Designing a minibinder against cytidine deaminase

Cytidine deaminase is an enzyme that converts cytidine to uridine. The site addressed here is a patch of loops and helices on its surface, and the binder is a 78-residue helical miniprotein.

Target sequence: MDKRELMIVAEKAKEMAYAPYSNFKVGAALLAKDGVVFTGCNVENASYGATCCAERVAIFKAVSDGYKDFEAIAISGGKKFTYPCGICRQVLVEFNPDMRVIIGESNGELKEYKASELLPEFFGPKELK

Starting binder: GPPPGPDENDPEIVELRRELRAVLAELEEMVRTGRSTRERVYELHRELLRAGDILKHQGAADYPLAPRADAAVYRLLQ

At the start, the binder's second helix lies across target Tyr21, Ser22, Phe24 and the stretch from Asn42 to Tyr48. Its third helix also meets target Tyr48, while its N-terminal loop reaches target Lys80, Tyr83, Arg89 and the region around Leu118. All structures and outcomes here are computer predictions, based on how a model rates the interface, and none is measured. Each design is made from the best design so far and compared with it. Changes always refer to binder residues.

The first design combines Leu49Ala and Gly59Phe. Leu49, in the second helix, rests against target Tyr21, Ala46 and Tyr48, and Gly59, in the loop after it, forms a backbone hydrogen bond with target Tyr83. Predicted affinity decreases sharply, and the model cannot place the binder reliably. Alanine may leave a hydrophobic gap and phenylalanine may crowd the loop, but the two effects cannot be separated.

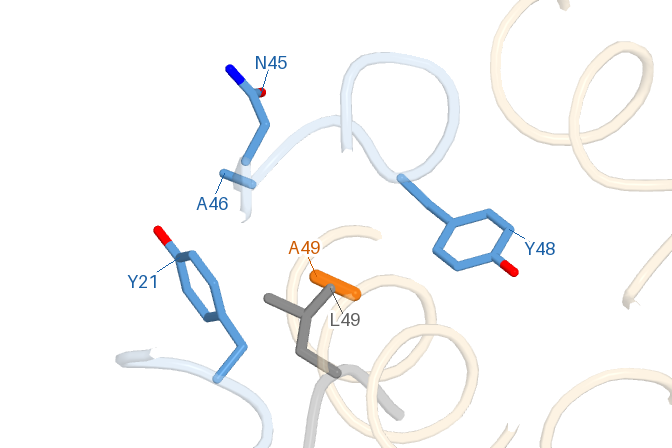
Leu49Ala beside target Tyr21, Ala46 and Tyr48, with the old side chain in gray, the new one in orange and target residues in blue. These views use one predicted model apiece and draw its polar contacts as dashes; a bond that most other predictions lack is treated as absent in the text.

Arg50Pro and Gly59Ala come next. Arg50, in the second helix, only grazes target Tyr21 and Ser22, while Gly59 holds the backbone bond to Tyr83. This design scores far below the start, with no dependable docked structure. Proline tends to break a helix, and even alanine can disturb a turn that relies on glycine, so either could be responsible.

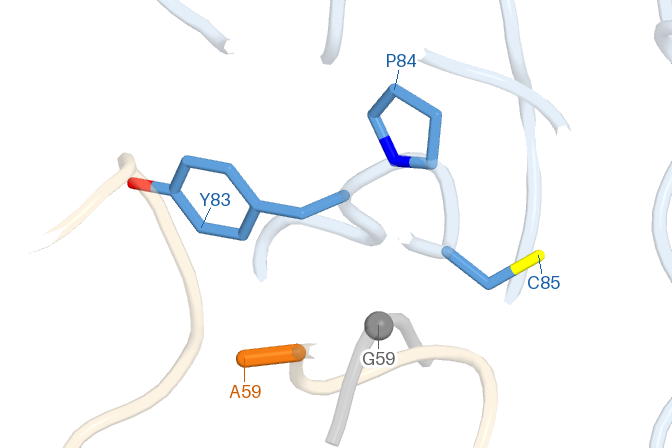
Gly59Ala, laid onto the earlier design's pose, near target Tyr83, Pro84 and Cys85.

Another design pairs Arg50Glu with His57Glu. Arg50 is peripheral, whereas His57, late in the second helix, contacts target Phe24 and Val26 and hydrogen bonds to Asn42 and Glu44. The modelled interface deteriorates severely, leaving the binder's position uncertain. A carboxylate near target Glu44 is a plausible cause, though the charge reversal at position 50 may contribute.

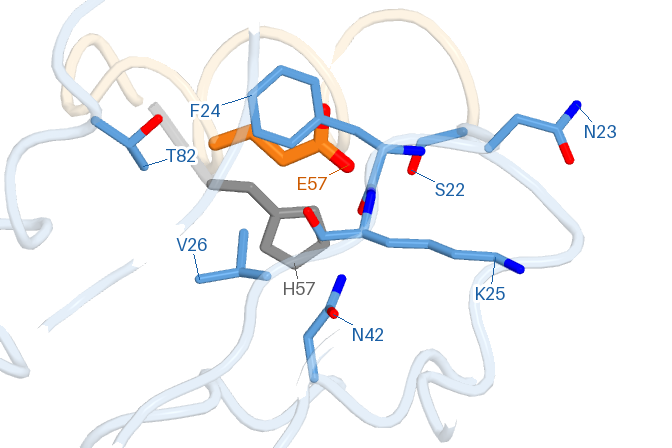
His57Glu, superimposed on the earlier design's pose, among target Phe24, Val26 and Asn42.

Lys56Arg is made alone. The second-helix lysine hydrogen bonds to the backbone of target Tyr48 and lies against Tyr48, Cys53 and Cys85. Predicted affinity increases, and this becomes the best design so far. Arginine keeps the backbone bond and adds a contact and hydrogen bond with target Thr51. Its broad guanidinium group probably reaches more polar partners than the lysine amine can.

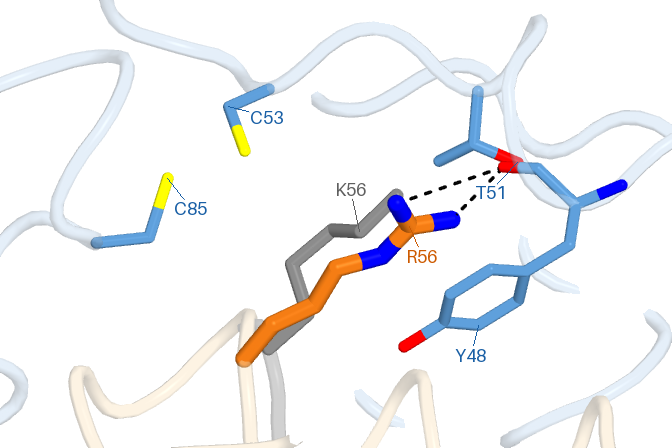
Lys56Arg with target Tyr48, Thr51, Cys53 and Cys85.

Pro4Lys and Asp10Leu both alter the N-terminal loop. Pro4 touches target Tyr113 and Leu118 and makes a backbone hydrogen bond to Arg89, and Asp10 forms a salt bridge with target Lys80. The pair scores far below the best design so far. Lys4 retains the proline's contacts, but Leu10 has no steady partner and binder Pro3 leaves target Pro120. The lost salt bridge and a more flexible loop are both likely costs.

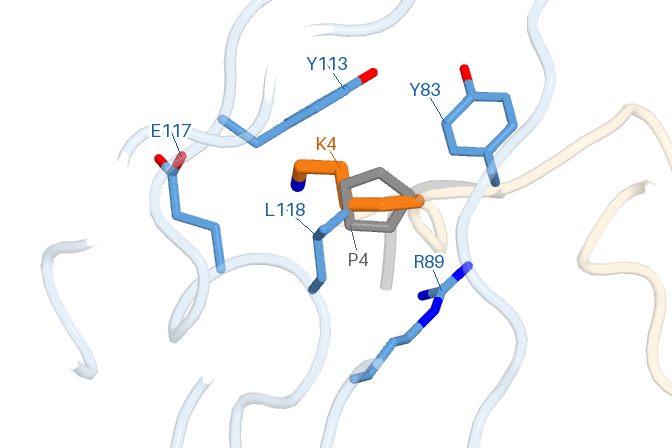
Pro4Lys near target Arg89, Tyr113 and Leu118.

Glu12Val is then combined with Leu49Met. Glu12, in the first helix, has no lasting target contact, while Leu49 sits against target Tyr21, Ala46 and Tyr48. Predicted affinity decreases steeply, and no trustworthy complex emerges. Flexible methionine may fill the space less well than branched leucine, although valine could also weaken the first helix.

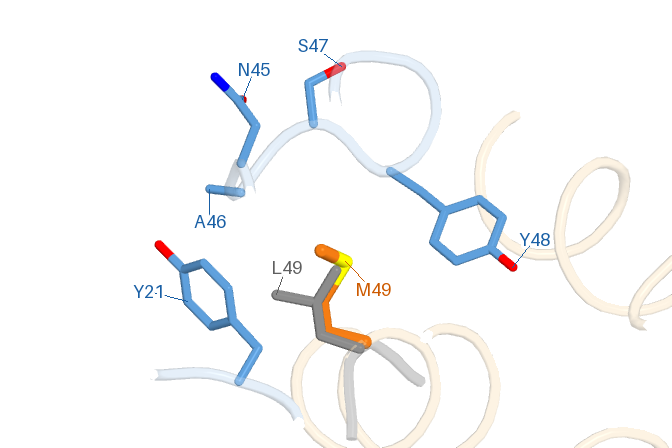
Leu49Met beside target Tyr21, Ala46 and Tyr48.

Asp53Asn and Asp70Glu change two acidic residues. Asp53, in the second helix, touches target Tyr48 and sits close to the like-charged Glu44, and Asp70, in the third, touches Tyr48. The modelled interface improves, and both changes are carried forward. Asn53 keeps its contacts without the charge, while Glu70 hydrogen bonds to target Ser47 and the backbone of Tyr48 and Gly49. Less repulsion and longer reach could each help, evidently enough to offset binder Arg56 now lying near the target's own Arg56.

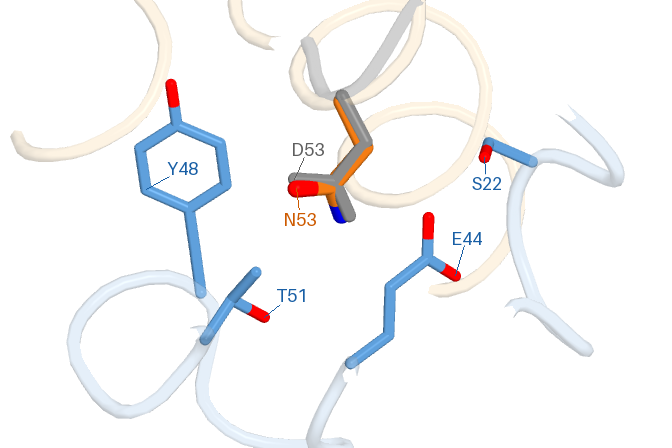
Asp53Asn with target Glu44, Tyr48 and Thr51.

Leu49Trp comes with Glu70Asn. The leucine lies against target Tyr21, Ala46 and Tyr48, and the glutamate bonds to the target's Ser47 to Gly49 stretch. The result scores far below the best design so far, and the model finds no convincing placement. Tryptophan may be too bulky for the leucine's space, and asparagine may fall short of the glutamate's partners.

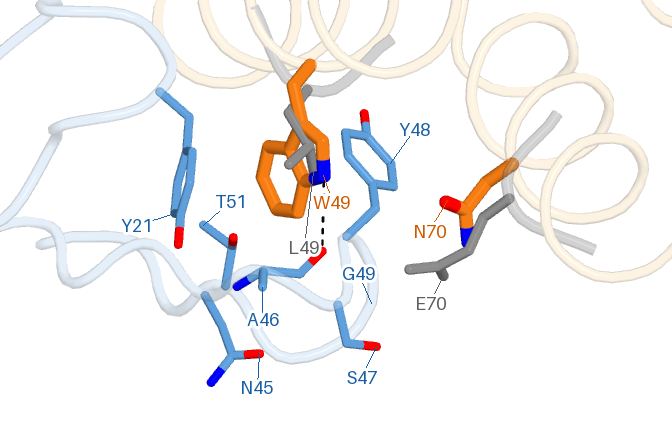
Leu49Trp and Glu70Asn around target Tyr21, Ala46, Ser47, Tyr48 and Gly49.

Arg35Glu reverses the charge of a loop residue that has no steady contact with the target. Predicted affinity is essentially unchanged, and the change is not kept. The glutamate makes no contact either, so charge this far from the interface seems to matter little.

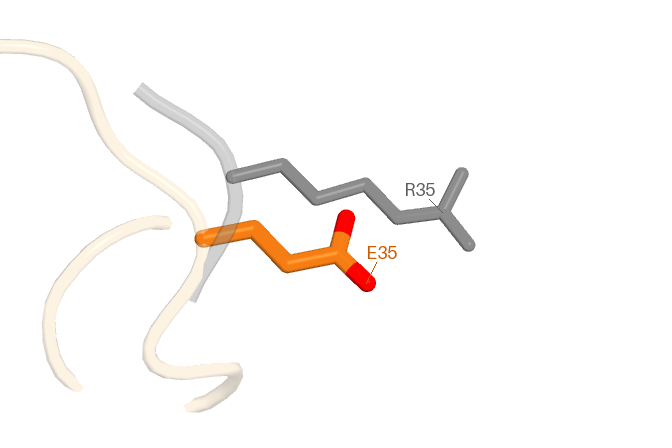
Arg35Glu, with no target residue near enough to draw.

Glu70Trp replaces the side chain that hydrogen bonds to target Ser47 and the backbone of Tyr48 and Gly49. It scores about level with the best design so far, and Glu70 stays. Tryptophan loses those bonds but still lies against Ser47 and Tyr48. Its large ring may compensate, or the bonds may be worth less than they appear.

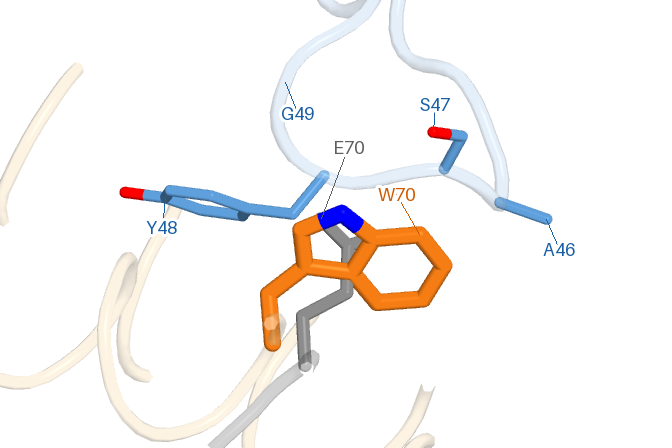
Glu70Trp beside target Ser47, Tyr48 and Gly49.

His57Asp and Glu70His are made together. His57 touches target Phe24 and bonds to Asn42 and Glu44, while Glu70 bonds around target Ser47. The modelled interface deteriorates greatly. Asp57 keeps a bond to Asn42 but places a negative charge near Glu44, and His70 touches Ser47 and Tyr48 without hydrogen bonding. Since tryptophan gives up the same bonds at no evident cost, the acid at position 57 is the stronger suspect.

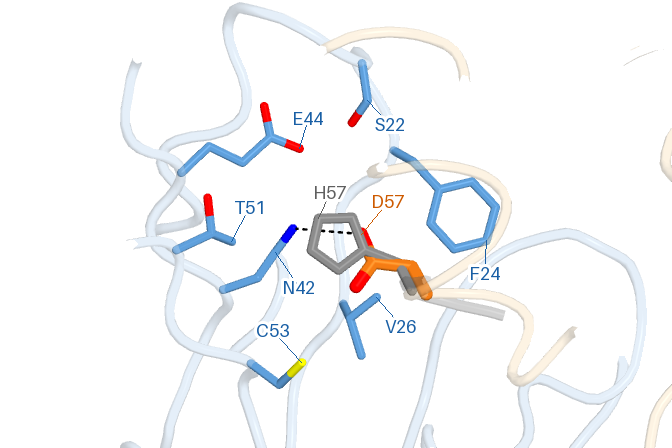
His57Asp among target Phe24, Val26, Asn42 and Glu44.

Leu49His, on its own, changes the residue nestled against target Tyr21, Ala46 and Tyr48. A large decrease in predicted affinity follows. Histidine touches the same residues and adds a hydrogen bond to the Ala46 backbone, but binder His45 loses its bond to that backbone and binder Arg56 leaves target Cys53. A new bond from binder Asp62 to Tyr48 does not make up the difference. The spot appears to need leucine's shape and hydrophobicity more than a polar bond.

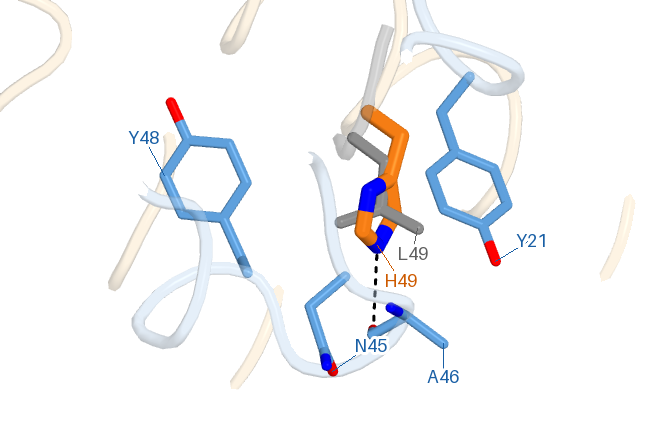
Leu49His against target Tyr21, Ala46 and Tyr48.

Asp10Glu lengthens the loop residue that forms a salt bridge with target Lys80. Predicted affinity holds roughly steady, so Asp10 remains. Glutamate keeps the bridge and also lies against the lysine, suggesting that either acid can serve here.

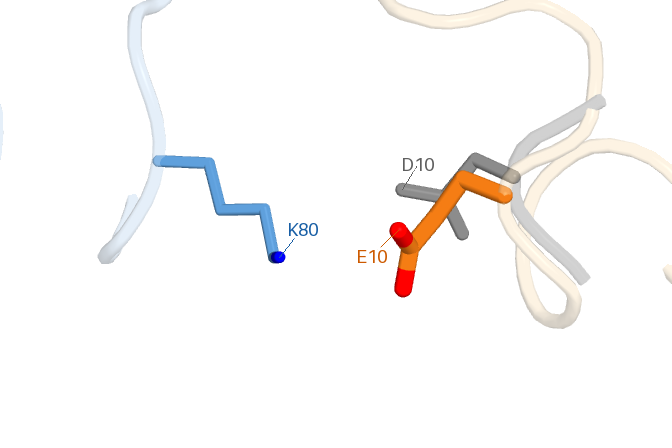
Asp10Glu next to target Lys80.

Tyr42Arg and Pro67Tyr follow. Binder Tyr42, in the second helix, makes no steady target contact, and Pro67, in the third, touches target Tyr48. This design scores above the best design so far and takes its place. Arg42 stays clear of the target, and Tyr67 lies against Tyr48. Binder Tyr63 now meets target Tyr48 and Cys85, and Pro3 touches Leu118. Exchanging proline for an aromatic residue may settle the third helix around Tyr48, though neither change is tested alone.

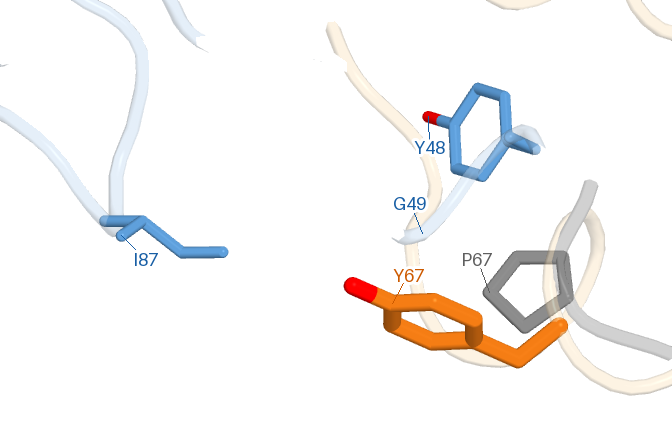
Pro67Tyr near target Tyr48, Gly49 and Ile87.

Gly5Leu is paired with Leu49Gln. Gly5, in the N-terminal loop, just brushes target Tyr83 and Arg89, and Leu49 contacts Tyr21, Ala46 and Tyr48. Predicted affinity decreases by a wide margin. Leu5 remains marginal, while Gln49 bonds to the backbone of target Asn45 and Ala46 but no longer touches Tyr48. Binder Pro3 also leaves Leu118, and Glu70 loses its bond to Gly49. As with histidine, polar bonds seem a poor trade for leucine's fit, although Leu5 may share the blame.

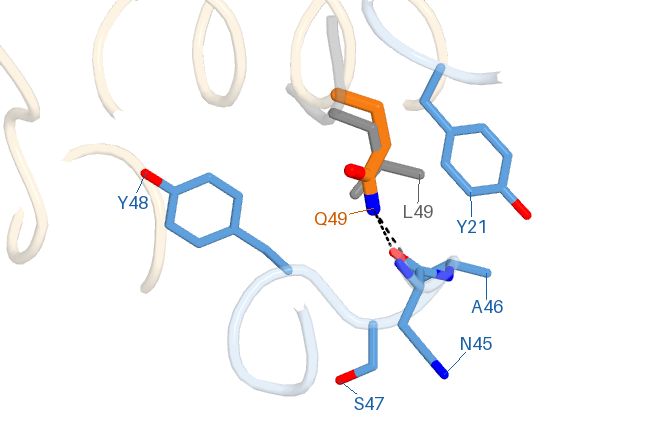
Leu49Gln with target Tyr21, Asn45, Ala46 and Tyr48.

Gly52Phe adds a ring at a second-helix position that only skims target Tyr48. The modelled interface deteriorates markedly. Phe52 does contact Tyr48, but binder Asn53 and Tyr63 lose their hold on it, and Ile54 leaves target Ser22. The glycine probably provides room for the helix to sit close to the target.

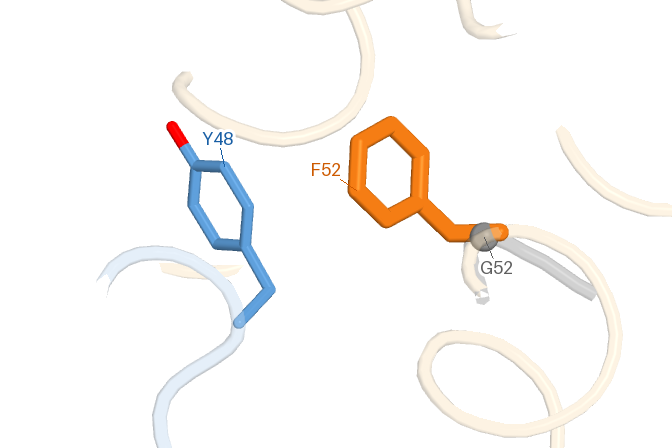
Gly52Phe beside target Tyr48.

Leu49Ala is now combined with Ile54Tyr. Leu49 touches target Tyr21, Ala46 and Tyr48, and Ile54, further along the helix, touches target Ser22. The design scores below the best design so far, plainly but not drastically. Ala49 retains only Tyr21, while Tyr54 reaches Phe24 as well as Ser22, and binder Asn53 and Arg56 gain bonds to target Thr51. These gains may partly offset the leucine's lost contacts.

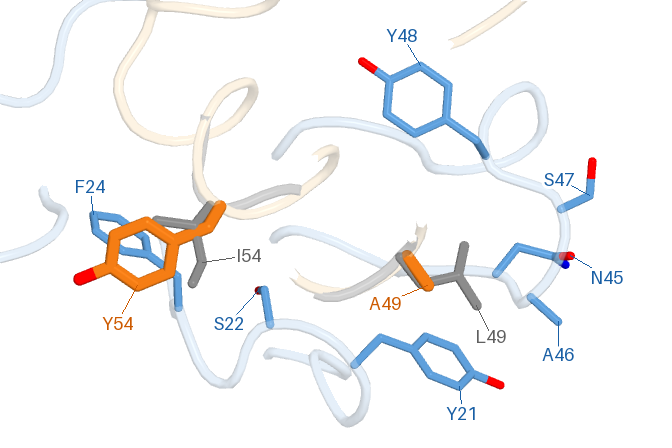
Leu49Ala and Ile54Tyr near target Tyr21, Ser22, Phe24, Ala46 and Tyr48.

Ala66Arg enlarges a small third-helix residue that rests on target Tyr48. Predicted affinity decreases heavily. Arg66 touches and hydrogen bonds to Tyr48, but binder Tyr63 and Tyr67 both lose contact with it, and Tyr63 also leaves Cys85. The long side chain seems to displace the aromatic residues around it.

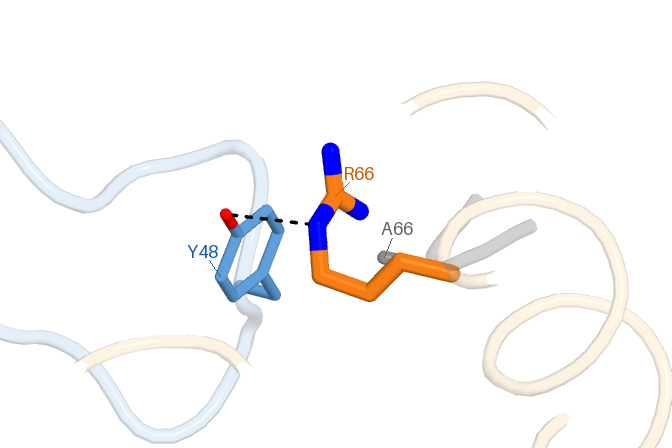
Ala66Arg against target Tyr48.

The best design overall carries Tyr42Arg, Asp53Asn, Lys56Arg, Pro67Tyr and Asp70Glu. It scores far above the start, and its interface is predicted with confidence.

Final binder: GPPPGPDENDPEIVELRRELRAVLAELEEMVRTGRSTRERVRELHRELLRAGNILRHQGAADYPLAYRAEAAVYRLLQ

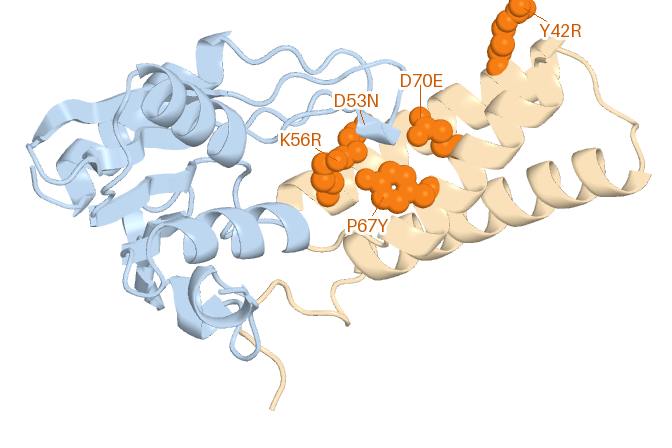
The whole final complex, with the target in pale blue, the binder in pale orange and side chains that differ from the start as orange spheres.

The predictions favor a binder that closely surrounds target Tyr48. Leucine suits binder position 49, between that ring, Tyr21 and Ala46. Every design that replaces it scores lower, though only histidine is tested alone. Tyr63 and Tyr67 supply aromatic contacts, while positions 52 and 66 do best kept small, as glycine and alanine. Arginine is preferred to lysine at 56, where it meets the Tyr48 backbone and Thr51, and position 70 accepts glutamate or tryptophan beside Ser47.

Near target Glu44, the favored binder residues are Asn53 and His57, and acids appear best avoided. Paired changes also suggest keeping Gly59 against target Tyr83, Pro4 near Leu118, and an acid at position 10 for Lys80. Throughout, the predictions argue against adding a hydrogen bond or a bulky group that costs neighboring residues their contacts.